The starting design was a nanobody modelled against a TfoX domain protein from Hyphomicrobiales, with its CDR3 making most of the contact.

Target sequence: MAVSPQFRPHVVDLLMPLGPIDTKRMFGGLSVRCAGRHFAVVIDDTLYLTSDEALRAELMARGGSVFTYAKRDRIVEAPRLVSVVEDLLEDPEALLPFARRSLEFATSGPGAVRPRSPRASA

Starting nanobody: EVQLVESGGGLVQPGGSLTLSCAASGSIDIIDLMAWYRQAPGKKRELVAGIDDDGKTDYMDSVKGRFTISRDNAKNSVYLQMNSLRAEDTAVYYCAAFLYQEAIYDYWGQGTLVTVSS

The two are predicted to dock like this:
Amino acid sequence: MAVSPQFRPHVVDLLMPLGPIDTKRMFGGLSVRCAGRHFAVVIDDTLYLTSDEALRAELMARGGSVFTYAKRDRIVEAPRLVSVVEDLLEDPEALLPFARRSLEFATSGPGAVRPRSPRASA
Amino acid sequence: EVQLVESGGGLVQPGGSLTLSCAASGSIDIIDLMAWYRQAPGKKRELVAGIDDDGKTDYMDSVKGRFTISRDNAKNSVYLQMNSLRAEDTAVYYCAAFLYQEAIYDYWGQGTLVTVSS
Repeated sequence: MAVSPQFRPHVVDLLMPLGPIDTKRMFGGLSVRCAGRHFAVVIDDTLYLTSDEALRAELMARGGSVFTYAKRDRIVEAPRLVSVVEDLLEDPEALLPFARRSLEFATSGPGAVRPRSPRASA
Repeated sequence: EVQLVESGGGLVQPGGSLTLSCAASGSIDIIDLMAWYRQAPGKKRELVAGIDDDGKTDYMDSVKGRFTISRDNAKNSVYLQMNSLRAEDTAVYYCAAFLYQEAIYDYWGQGTLVTVSS
């Protein structure tokens, strides 16, 4: 179990106004998807939105942080992964515009590559 | 961009073994996370095993002790050694990659079919 039992349903409920939300287990966390399209991750009970430079700046102004991870004894930043602070997780009206921008960036902008569904469809 | 090519699928009898390989190519350094997923006919895709660039692994419960994931960072390749195969393991196996710095990519191969049948 990569994510606490209460956090995953909370994230799904919070983001459902974007469309059909599902999660998929990935190594290290959960992929958060809308209509089958990945746009966010949960790592260690923190929601990270996939973010361009403008969205990153706005989320950080609200207290969010860029994801960091250890790699070969150094800390590496992943600037496209920006955390959603607890204040926003408690305020869907404030969060949803950010989440919608994240979904749009993740699924249609430069550097976005939509995951192909494995050959399940006709 | 990253391109993934799976190989090693085939027909095998129950109790048999196969090794799946996945080679990653493109303008990339070391891929942060690589994983194998599988999808049986009429079923949803499921995570089978994953490995990070330090070699830390995780497995779905039904394959623990039977499957081993490994990687060769010099070749940007991941392998799935599948032992004690069962009919329930029949599926198309997909290699997937995730890079933290690109965040918005789930790279997938085209799949390799494994059939476990007498």

Residues are numbered sequentially along each chain, not by an antibody scheme. In CDR3, F98 lay against target M26, Y100 met target F67 and Y69, and residues 101 to 103 formed hydrogen bonds involving the backbone. Binder L33, L47 and D58 covered the target's R25 to F27 stretch, while binder aspartates paired with target R25, R33 and K71. All structures and outcomes described here were computed, not measured in a laboratory.

The first trial combined L33I in CDR1 with D58E in CDR2. Both original residues touched target F27, and D58 formed a salt bridge with target R25. The pair ranked better and became the baseline, the best design so far. Those contacts persisted, and E58 added a hydrogen bond to the backbone of target G28. Glutamate's longer reach may have helped, although neither substitution was tested alone.

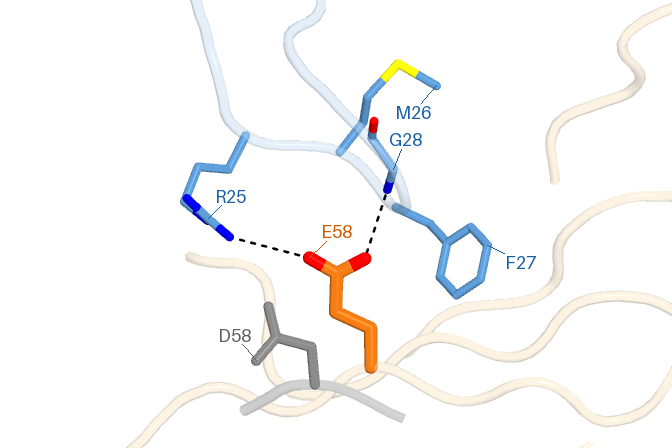
D58E beside target R25 to G28, with the old side chain gray, the new one orange and target residues blue. These views use one predicted model apiece and draw its polar contacts as dashes; only those that persist from model to model count as bonds in the text.

D106F replaced a CDR3 aspartate that had paired with target R33. The modelled interaction got stronger, and the substitution was kept. The ring settled against target M26, S31 and H38, suggesting that covering this patch was worth more than the salt bridge.

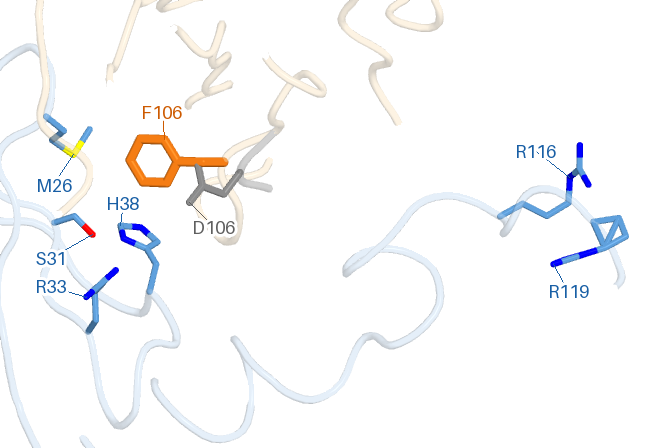
D106F with target M26, S31, R33 and H38.

E58F put a ring in place of the glutamate that touched target F27 and bonded to the G28 backbone. This variant ranked far lower. It could not be placed reliably on the target, so no contacts explain the result, though phenylalanine's side chain cannot make that hydrogen bond.

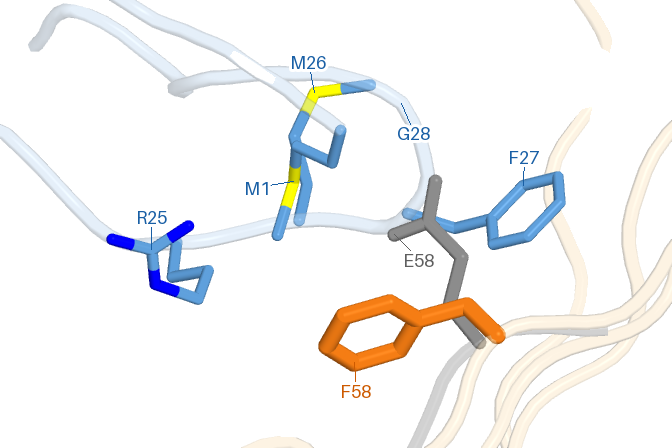
E58F with target R25, F27 and G28.

E58S exchanged the same glutamate for a short polar residue, and the design was predicted to bind much more weakly. Serine still touched target F27 but made no bond to G28, probably because it was too short.

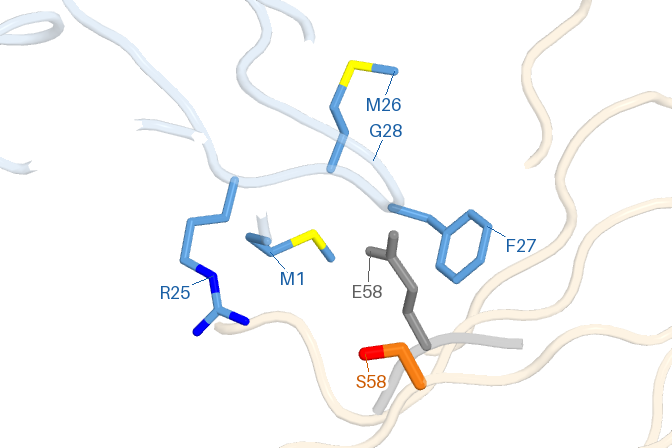
E58S near target R25 to G28.

The next trial joined Y100F with F106V. Y100 had rested on target F67, Y69 and A78, and F106 on target M26, S31 and H38. The combination was far inferior by the score. F100 lost A78, V106 left its patch and only grazed target P115, and binder A103 lost its backbone hydrogen bond to target H38. Uncovering the M26 patch was a plausible cause, but the two effects could not be separated.

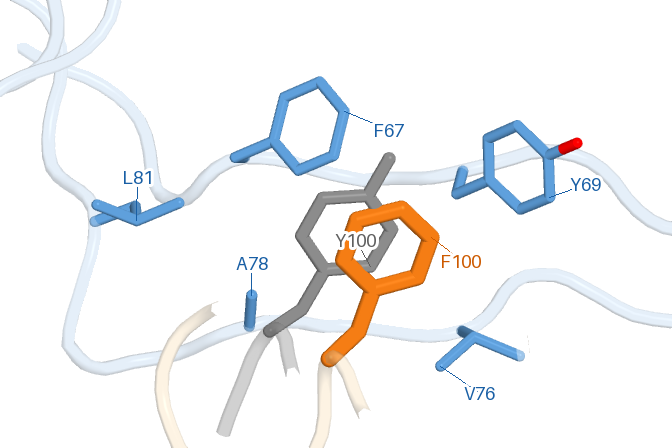
Y100F with target F67, Y69 and A78.

K56L altered a CDR2 lysine that only brushed target F27. It ranked lower. Leucine made fuller contact with F27, while binder F106 lost touch with target S31; these small shifts do not clearly explain the decline.

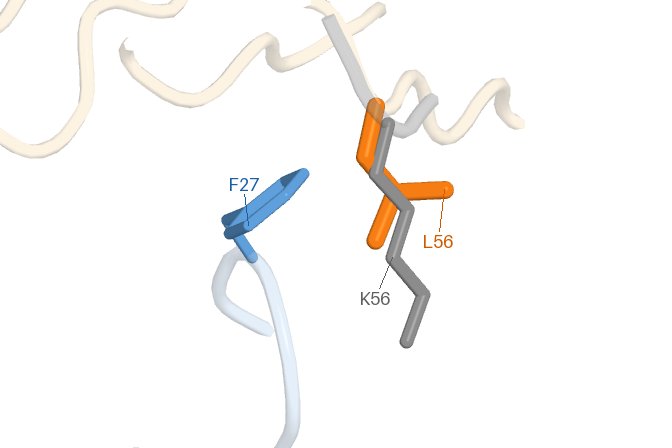
K56L beside target F27.

Y100L placed an aliphatic side chain where tyrosine met target F67, Y69 and A78. The ranking was essentially unchanged, and the baseline retained tyrosine. Leucine held Y69 and A78, although the F67 contact and the bond from binder A103 to target H38 disappeared. A sizeable hydrophobic group apparently sufficed here.

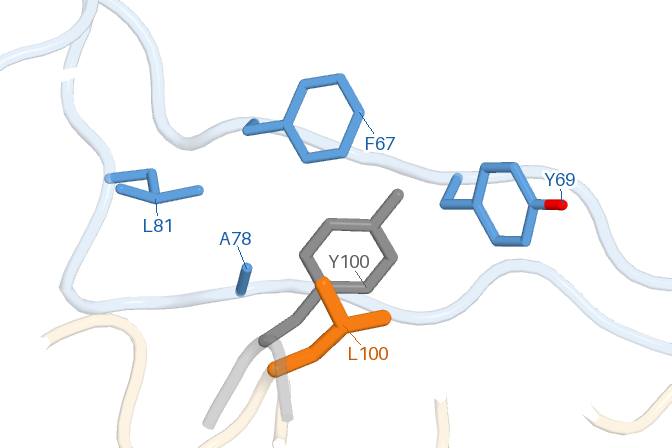
Y100L with target F67, Y69, A78 and L81.

In CDR2, D52Y enlarged a residue lying against target F27. The variant ranked far worse and had no dependable modelled placement. Tyrosine may have been too bulky for the space beside F27.

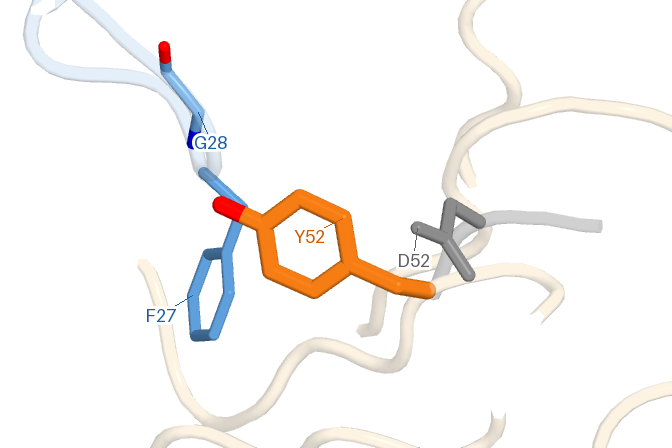
D52Y near target F27 and G28.

F98L removed a CDR3 ring that rested on target M26. The modelled interaction got weaker. Leucine scarcely reached M26, and losses elsewhere included the salt bridge from binder D54 to target R72 and the contact of binder I104 with target F105. The ring may therefore have steadied the wider interface.

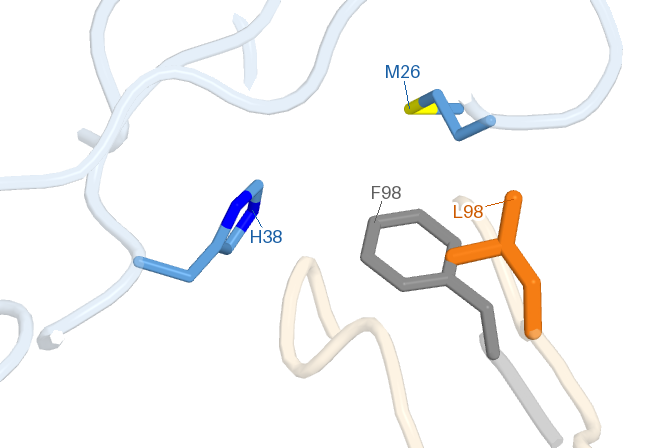
F98L with target M26 and H38.

F98I substituted a β-branched residue for that same ring on M26. It was inferior to the baseline by the score. Isoleucine found no lasting contact, and the backbone bonds from binder E102 and A103 to target R80 and H38 were lost. Hydrophobicity without the ring's reach seemed insufficient.

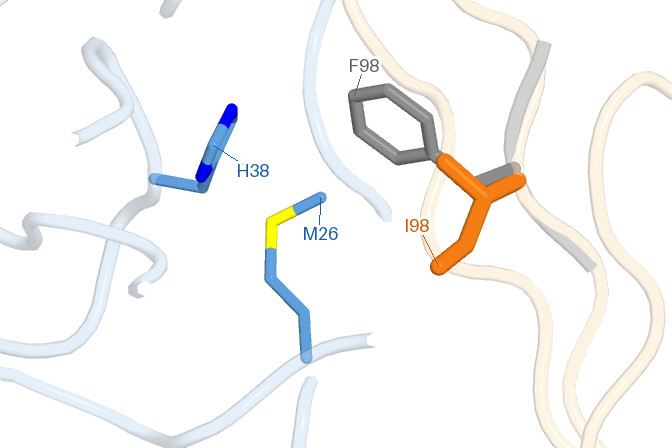
F98I with target M26 and H38.

Y100T shortened the side chain spanning target F67, Y69 and A78. The design was predicted to bind more weakly. Threonine retained only Y69, and probably covered too little of a surface that leucine had served adequately.

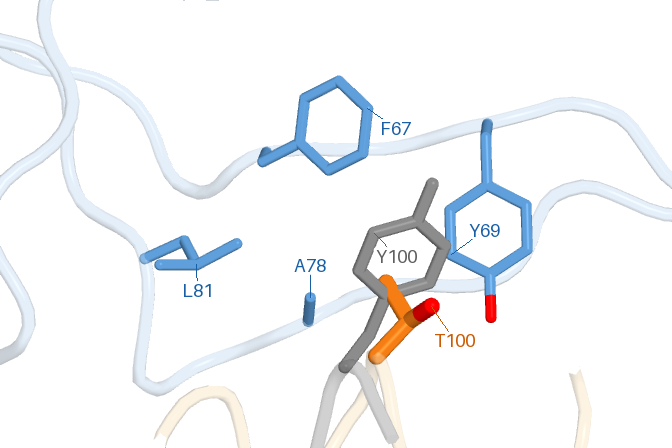
Y100T beside target F67, Y69 and A78.

E58T revisited the glutamate contacting target F27 and G28. It ranked far below the baseline, and the complex had no reliable arrangement. Like serine, threonine lacks glutamate's length and charge, which may account for the drop.

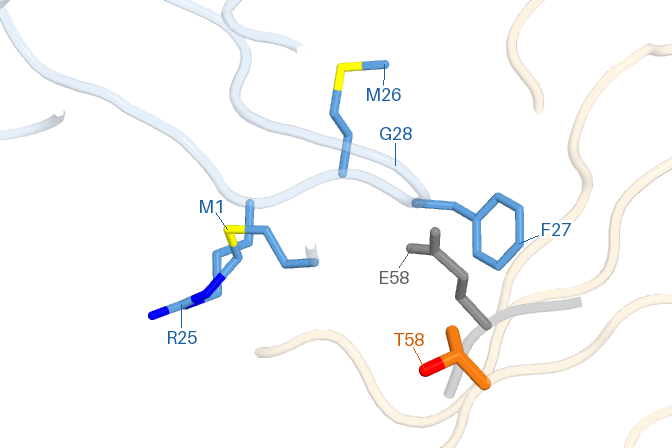
E58T with target R25, F27 and G28.

D52S made the residue beside target F27 smaller and neutral. This design was superior by the score and became the baseline. Serine kept the F27 contact, binder D32 regained a contact with target Y69, and binder D54 gave up its interactions with target K71 and R72. A small uncharged group may sit more comfortably against the ring, although the contacts alone do not explain the gain.

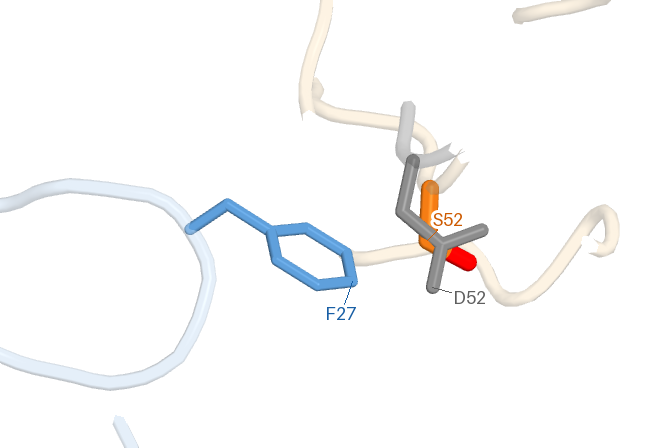
D52S beside target F27.

S52T added a methyl group to that serine at target F27. The modelled interaction got much weaker. Threonine still touched F27, but binder E102 lost its backbone bond to target R80. The site may be too tight for β-branching, though so large a fall was not evident from the contacts.

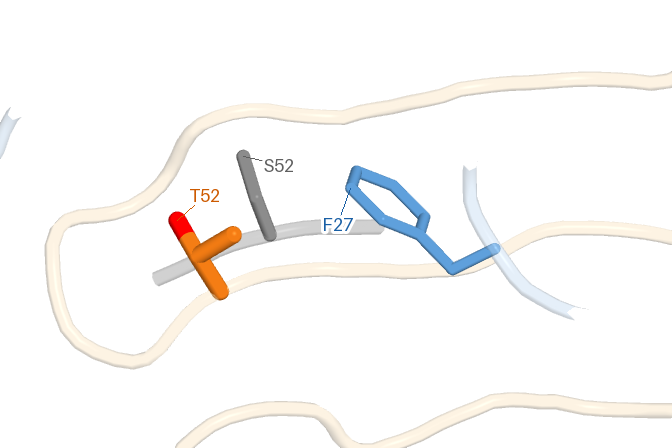
S52T beside target F27.

F98I and F106P together replaced both rings on target M26, the second of which also met S31 and H38. The result ranked far worse. Neither new residue held a steady contact, and framework L47 came away from target R25 and M26. Since F98I alone had cost less on an earlier baseline, proline probably added to the damage.

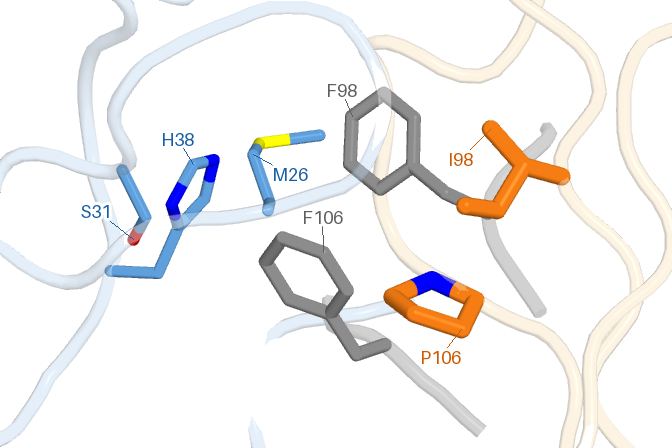
F106P and F98I with target M26, S31 and H38.

Another trial paired E58M with Y100W. E58 had engaged target F27 and G28, while Y100 in this baseline touched target F67 and Y69. The variant was predicted to bind far more weakly. Tryptophan additionally reached target M26, I43 and L81, but methionine lacked the G28 bond, and binder Q101 and F106 lost their respective links to target E77 and H38. Losing glutamate could explain this, as could crowding by tryptophan.

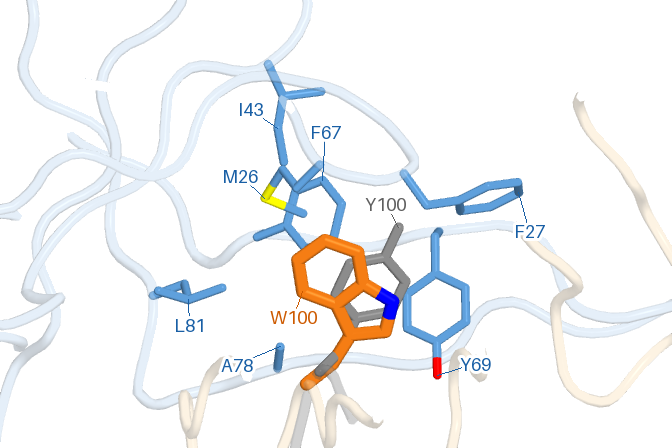
Y100W among target M26, I43, F67, Y69 and L81.

F98Y added a hydroxyl to the ring resting on target M26. The design was predicted to bind more tightly, and the substitution was kept. Tyrosine preserved the M26 contact and formed a hydrogen bond with target H38, while binder A103 gained contact with target R80. The likely advantage was a polar bond added without sacrificing aromatic packing.

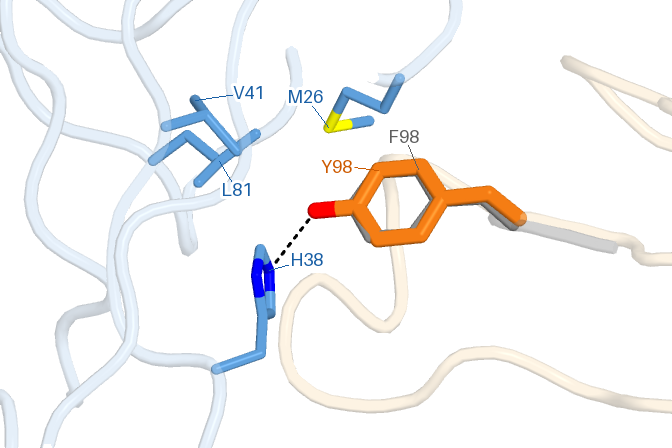
F98Y with target M26, H38, V41 and L81.

The best design overall carried L33I, D52S, D58E, F98Y and D106F. It ranked far higher than the start, and its interface was predicted with confidence.

Final nanobody: EVQLVESGGGLVQPGGSLTLSCAASGSIDIIDIMAWYRQAPGKKRELVAGISDDGKTEYMDSVKGRFTISRDNAKNSVYLQMNSLRAEDTAVYYCAAYLYQEAIYFYWGQGTLVTVSS

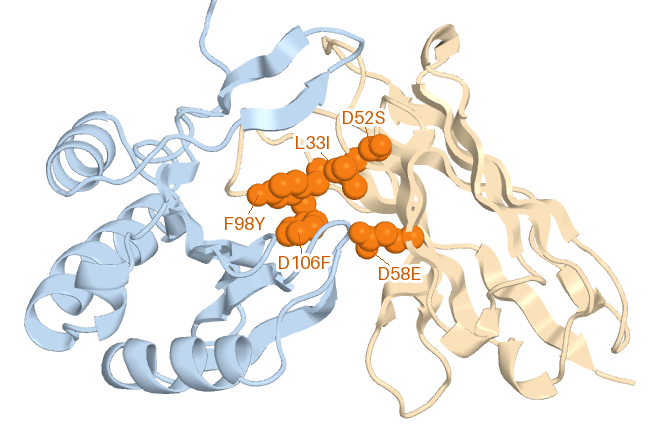
The whole final complex, with the target pale blue, the binder pale orange and side chains differing from the start as orange spheres.

The predictions favored a binder that enclosed target M26 and F27. Around M26 and H38, they favored aromatic rings at binder positions 98 and 106, with tyrosine at 98 supplying a hydrogen bond. Around F27, they favored a small serine at 52 and a glutamate at 58, which in the final model reached both target R25 and the G28 backbone. Isoleucine at 33 also touched F27, though its separate value was untested. Position 100 needed a sizeable hydrophobic side chain against target Y69, with tyrosine and leucine about equal.

The changes to avoid, by these predictions, were aliphatic residues at 98, bulk or β-branching at 52, uncharged replacements at 58, leucine at 56 and threonine at 100. Removing the ring at 106 also appeared costly, although valine and proline were tried there only alongside other substitutions.